Student: The target is a VOC domain-containing protein from Pseudomonadota, with this sequence: MEADEKINYLELPAKDLAAIKRFYQDAFDWQFVDYGDEYCAFNDGAINGGFYQADIRSSYQSGGALIVLYSKQLEQTAAKVLNHGGTIVKAIFTFPGGRRFHFSDPNGNELAVWSDK

The starting binder is a nanobody of 126 residues: DVQLVESGGGLVQAGGSLRLSCAASGFTLSDYLMYWGRQAPGKGREWVSGILTDGDIIAYASSVKGRFTISRDNAKNTLYLQMNNLKPEDTALYYCVKQEEVSEEDYSPENDGFYWGQGTQVTVSS

How does it sit on the target?

Tutor: All the structures and binding effects here come from computation, not measurement. Numbering runs sequentially along each chain and follows no antibody scheme.

On the target's helix, binder L33 in CDR1 and L52 in CDR2 rest against E75, binder I57 against Q76, and binder A59 against A79 and L82. In the binder's framework, W47 lies on target L82 and T87 and hydrogen-bonds to the I88 backbone, while the backbone of Y60 bonds to target N83.

CDR3 covers a strand and loop of the target, from I88 to F95. Binder Q99, V102, E104, Y107 and F114 supply the packing. Backbone hydrogen bonds join binder V102 and E104 to target T94, and binder D112 to target A91.

Student: What does the binder substitution L52K do?

Tutor: Predicted affinity is lower. Leucine rests against target E75, and although lysine might seem a natural partner for glutamate, this design cannot be placed reliably on the target. The site may value compact nonpolar packing more than an opposite charge.

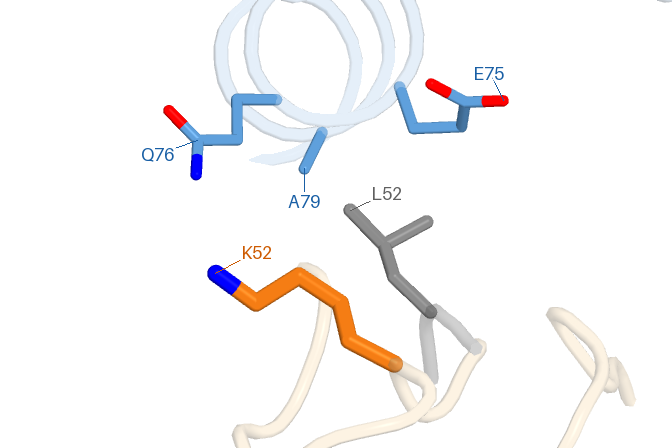
L52K near target E75, Q76 and A79, with the old side chain gray, the new one orange and target residues blue. Here and below, any dashes link polar atoms that lie close in one sampled model; the text counts only contacts that most of the models share.

Student: And L52S+D54E+Q99E?

Tutor: It comes out behind in the prediction, with no dependable binding arrangement. Serine shortens the side chain facing target E75, and Q99E puts a charge where glutamine meets the nonpolar target residues A91 and I92. Either could cost something. Binder D54, in CDR2, has no steady contact to lose.

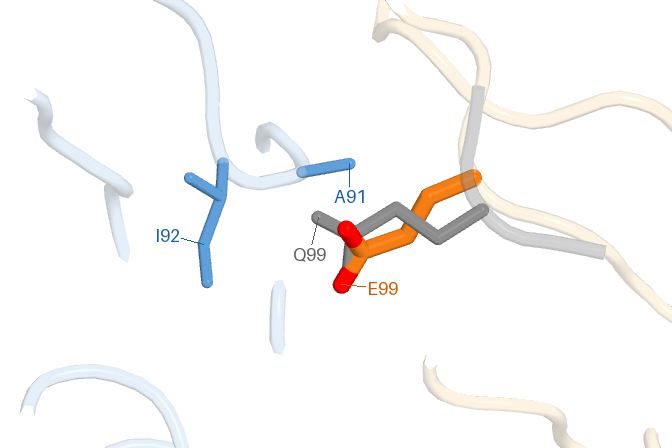
Q99E beside target A91 and I92.

Student: How does D112F fare?

Tutor: It is predicted to be harmful. Binder D112 bonds to target A91 backbone to backbone, which phenylalanine could do in principle, yet the binder's placement becomes uncertain. Perhaps the aspartate side chain helps CDR3 hold the shape that presents this backbone.

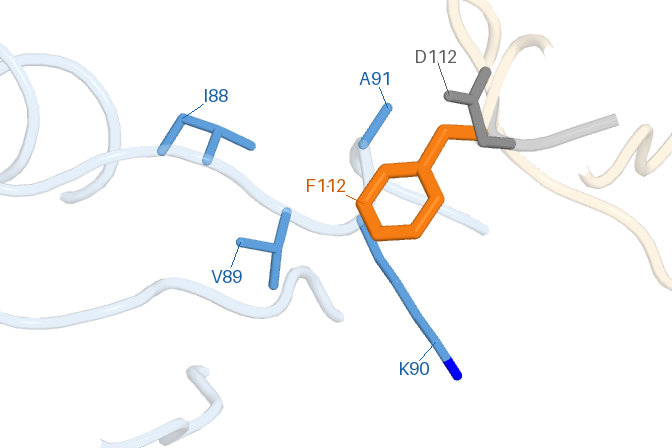
D112F laid onto the earlier design's pose, near target I88, V89, K90 and A91.

Student: What about I58L, in CDR2?

Tutor: Predicted affinity drops. Binder I58 only grazes target N83, and leucine has the same size with different branching, but no trustworthy complex emerges. The contacts do not explain this result.

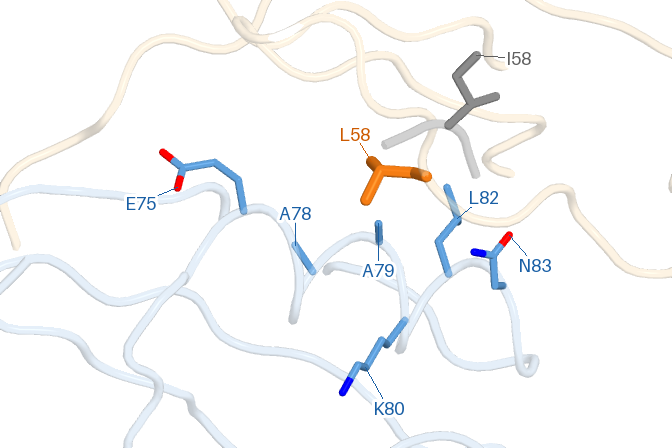
I58L overlaid on the earlier pose, with target A79, L82 and N83 among the residues drawn.

Student: What happens with E104L+Y107P+F114V?

Tutor: This design falls behind the start in the prediction and has no settled position. It alters the side chain against target F93 and F95, and removes the aromatic rings that meet target K90, I88 and A91. Proline also restricts the backbone, so lost packing and a changed loop shape are both plausible causes.

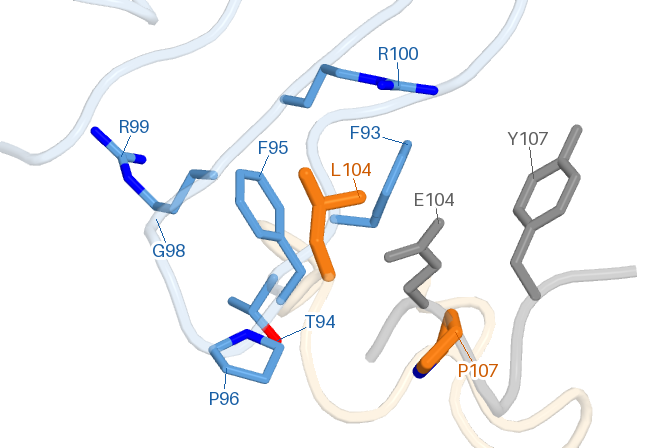
E104L and Y107P superimposed on the earlier pose, near target F93, T94 and F95.

Student: And L33W?

Tutor: It is predicted to be harmless, with no clear gain. Tryptophan keeps the contact with target E75 and also reaches A78 and I92. There is evidently room for a large ring, but touching more of the target need not improve a design. The start remains the incumbent, meaning the best design so far.

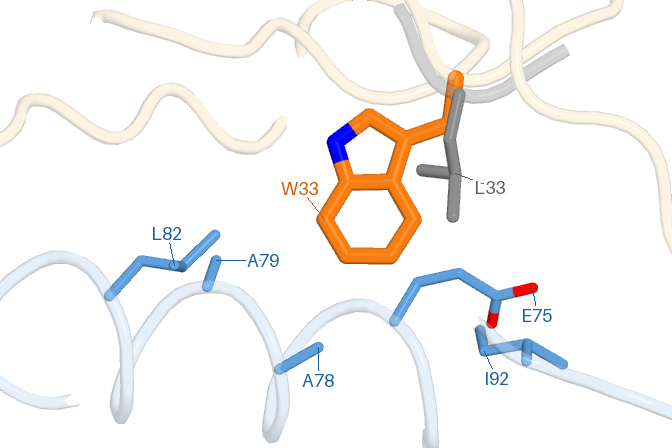
L33W among target E75, A78, A79, L82 and I92.

Student: What does S103T do in CDR3?

Tutor: Predicted affinity is higher, and this design becomes the incumbent. Serine brushes target T94, while threonine brushes both F93 and T94. Elsewhere, binder I57 gains contact with target E75. The branched side chain may adjust the loop, though such light contacts offer little explanation.

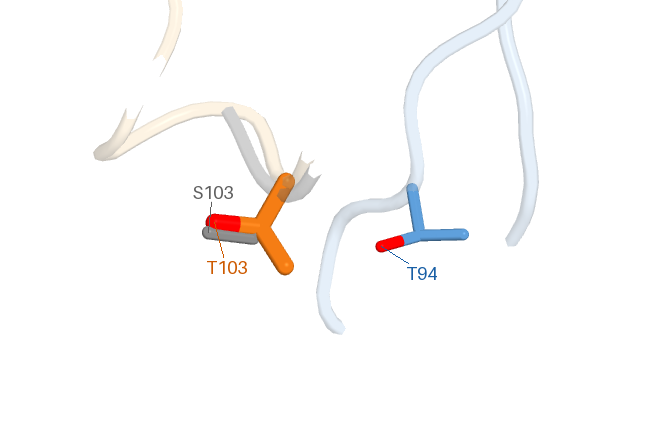
S103T next to target T94.

Student: On that background, how does L33K+Y107V+D112N do?

Tutor: It comes out far behind in the prediction, and its docking is uncertain. Lysine replaces the leucine against target E75, valine removes the ring against K90, and asparagine takes the charge off the residue bonded to A91. Their separate effects cannot be told apart.

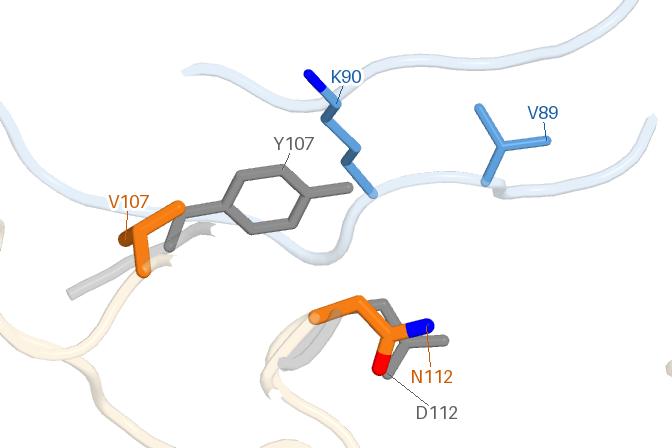
Y107V and D112N laid onto the earlier pose, beside target V89 and K90.

Student: And T103Q+Y107I?

Tutor: Predicted affinity is much lower, with no reliable placement. Binder T103 only skims target F93 and T94, whereas Y107 lies against K90. A flat ring suits lysine's long hydrocarbon stem, and isoleucine may be a poor substitute. That fits the designs with proline and valine here, although each carries other substitutions too.

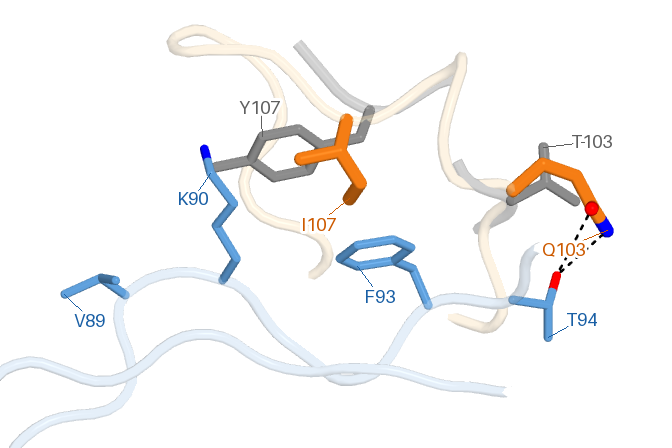
Y107I and T103Q with target V89, K90, F93 and T94.

Student: What comes of V102S+F114N?

Tutor: The pair is predicted to be very harmful. In the incumbent, binder V102 meets target F93, and binder F114 meets I88 and A91. Both become polar, and the complex is no longer well defined. The likely cost is the loss of hydrophobic cover for these nonpolar target residues.

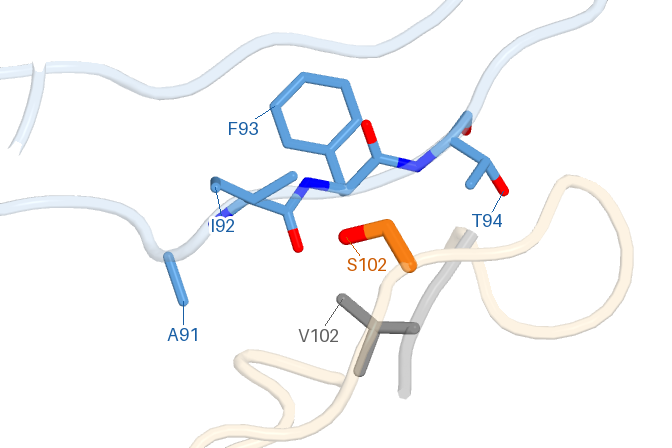
V102S overlaid on the earlier pose, near target A91, I92, F93 and T94.

Student: How about I57F+V102A+F114Y?

Tutor: It trails the incumbent by a wide margin in the prediction and finds no convincing fit. Phenylalanine adds bulk by target E75 and Q76, alanine offers less surface to F93, and tyrosine brings a hydroxyl toward I88 and A91. Crowding, lost packing or a buried polar group could each contribute.

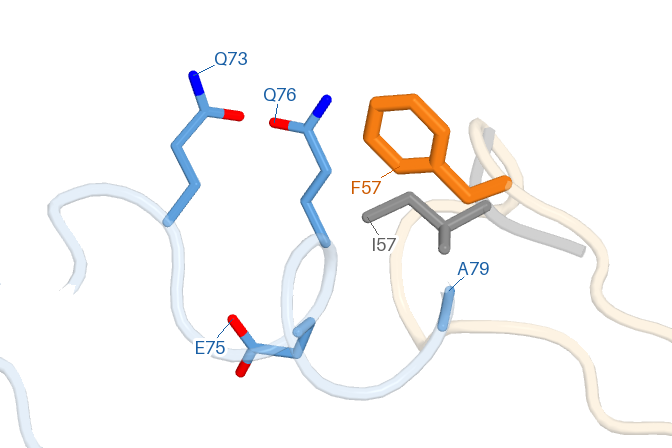
I57F superimposed on the earlier pose, with target Q73, E75, Q76 and A79.

Student: What does G55D+V102W give?

Tutor: It comes out ahead in the prediction, and both substitutions carry forward. Binder W102 keeps valine's contact with target F93 and its backbone bond to T94. It also spreads over target K90, A91 and I92 and hydrogen-bonds to the backbone of A91 and I92. Nearby, binder Y107 gains target F93 and H102, and the backbone of binder S108 bonds to K90.

Tryptophan offers a broad surface and a hydrogen-bond donor, which suits a loop with nonpolar side chains and accessible backbone. Binder position 55, in CDR2, makes no steady contact before or after, but neither substitution is tested alone, so the credit stays with the pair.

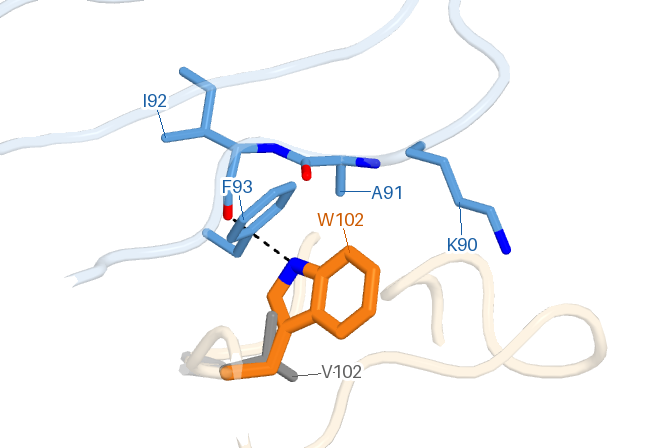
V102W against target K90, A91, I92 and F93.

Student: And L52Y+S108Y?

Tutor: Predicted affinity falls sharply, and the binder's position becomes doubtful. Tyrosine may be too bulky where leucine meets target E75, or it may disturb the stretch of CDR3 where binder S108 bonds to target K90.

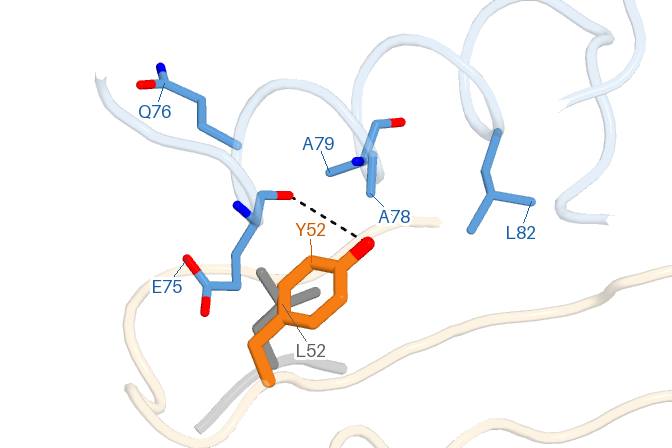
L52Y near target E75, Q76, A78, A79 and L82.

Student: What about D112Q?

Tutor: It is predicted to be strongly harmful. With no credible arrangement for the complex, the backbone bond to target A91 cannot be confirmed. Glutamine and phenylalanine each do worse as single substitutions, which suggests that aspartate's short, charged side chain matters even though the bond uses its backbone.

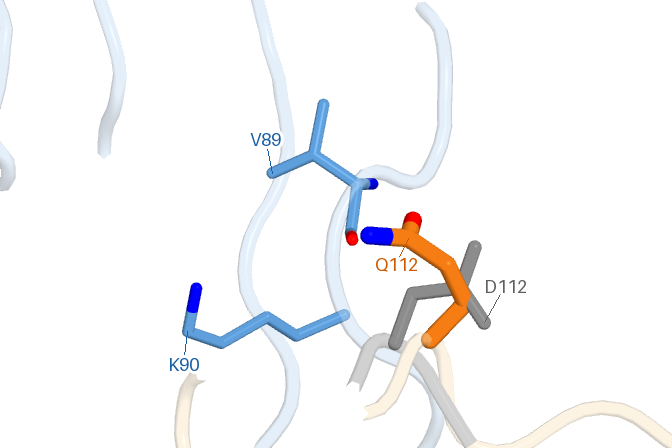
D112Q beside target V89 and K90.

Student: How does E104M+S108N+P109E compare?

Tutor: It comes out about level in the prediction, so the incumbent stays. Binder M104 lies against target F93 and F95 and bonds to the T94 backbone, as glutamate does. Binder positions 108 and 109 keep their backbone bonds to target K90, and E109 adds contact with Q61. Preserving those bonds may be why the new side chains are tolerated.

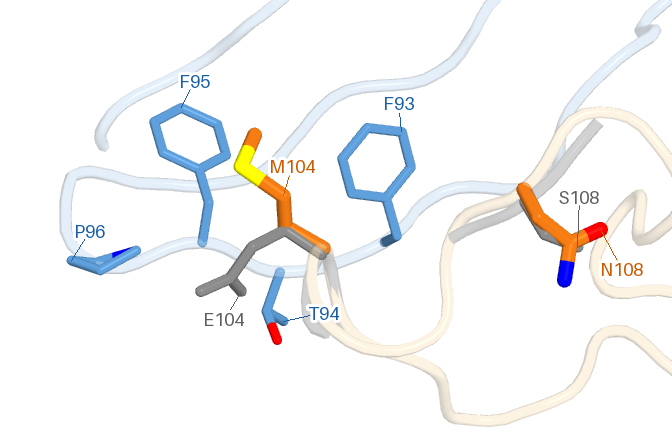
E104M and S108N, with target F93, T94, F95 and P96.

Student: And L33F+P109F+N111G?

Tutor: Predicted affinity is far lower, without a well-defined complex. Binder P109 and N111 both bond to target K90 through their backbones, and losing a rigid proline while gaining a flexible glycine could loosen that stretch. Phenylalanine by target E75 is a less obvious suspect, since tryptophan is tolerated there in the starting design.

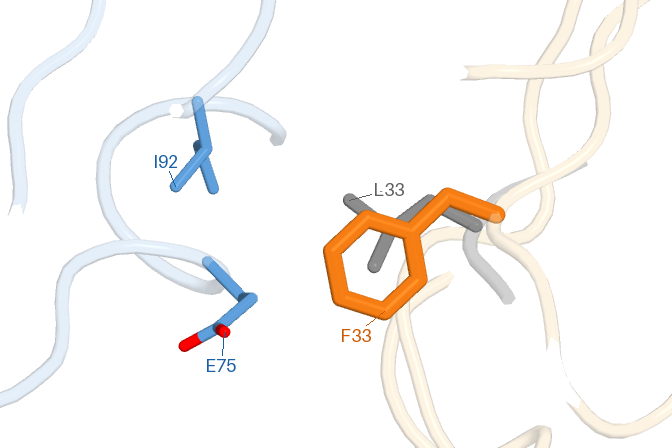
L33F near target E75 and I92.

Student: What happens with L33A+T103S+E104M?

Tutor: It comes out far ahead in the prediction and becomes the incumbent. Binder A33 gives up the contact with target E75, the restored S103 brushes F93 and T94 as threonine does, and M104 keeps glutamate's contacts with F93, T94 and F95.

Methionine should suit the target's phenylalanines better than a charged side chain, but E104M also appears in a design that merely draws level. Its effect may depend on the accompanying substitutions, and the contacts alone do not explain so large a gain.

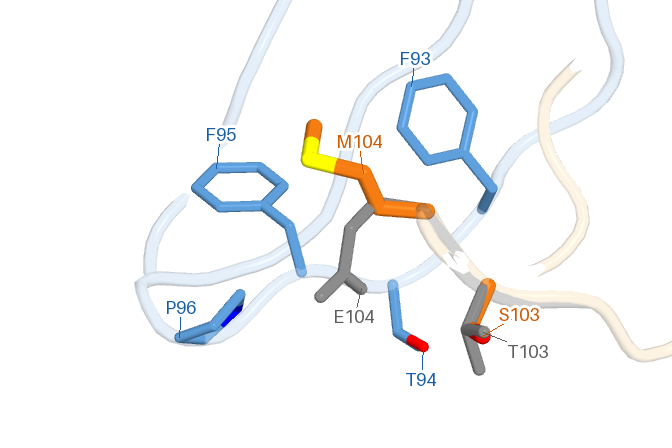
E104M and T103S alongside target F93, T94, F95 and P96.

Student: And A59S+E100M?

Tutor: The pair is predicted to be very harmful, although the contacts persist. Binder S59 sits against target A79 and L82 as alanine does, and position 100, in CDR3, still only grazes I92. A hydroxyl may be costly on that nonpolar patch, or losing the glutamate may affect the loop. The contacts leave the cause open.

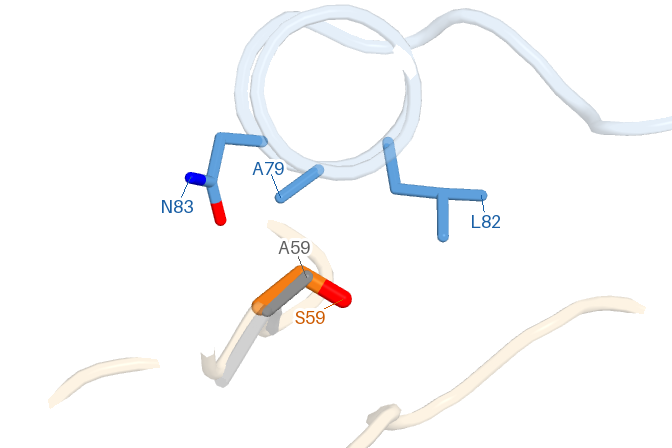
A59S facing target A79, L82 and N83.

Student: Which design is best overall?

Tutor: It is the one carrying L33A+G55D+V102W+E104M, with position 103 back at serine. Its predicted affinity is far higher than the start's, and its interface is modelled with confidence. Its sequence is: DVQLVESGGGLVQAGGSLRLSCAASGFTLSDYAMYWGRQAPGKGREWVSGILTDDDIIAYASSVKGRFTISRDNAKNTLYLQMNNLKPEDTALYYCVKQEEWSMEDYSPENDGFYWGQGTQVTVSS

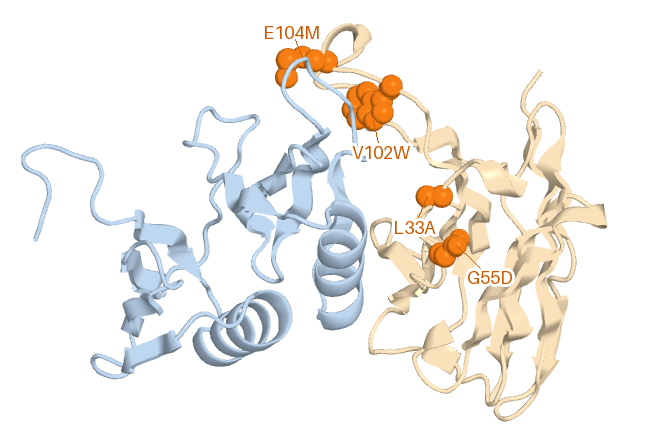
The whole final complex, with the target pale blue, the binder pale orange and side chains that differ from the start as orange spheres.

Student: So what does this target want from a binder?

Tutor: The predictions favor a CDR3 that combines hydrophobic cover with backbone hydrogen bonds along target I88 to F95. The cover comes from binder W102 over K90, A91 and F93, M104 against F93 and F95, and the aromatic Y107 and F114. The bonds run from binder 102 and 104 to target T94, from 108, 109 and 111 to K90, and from 112 to A91, with aspartate preferred at 112.

Around the helix, they favor keeping the binder's aliphatic L52, I57 and I58 and small A59, supported by framework W47 and Y60. Binder position 33 can be small and need not touch the target.

They disfavor lysine at 52 and leucine at 58. Less certainly, because those substitutions come in groups, they also argue against small or polar side chains at 102, replacing the residues at 107 or 114, and a hydroxyl at 59.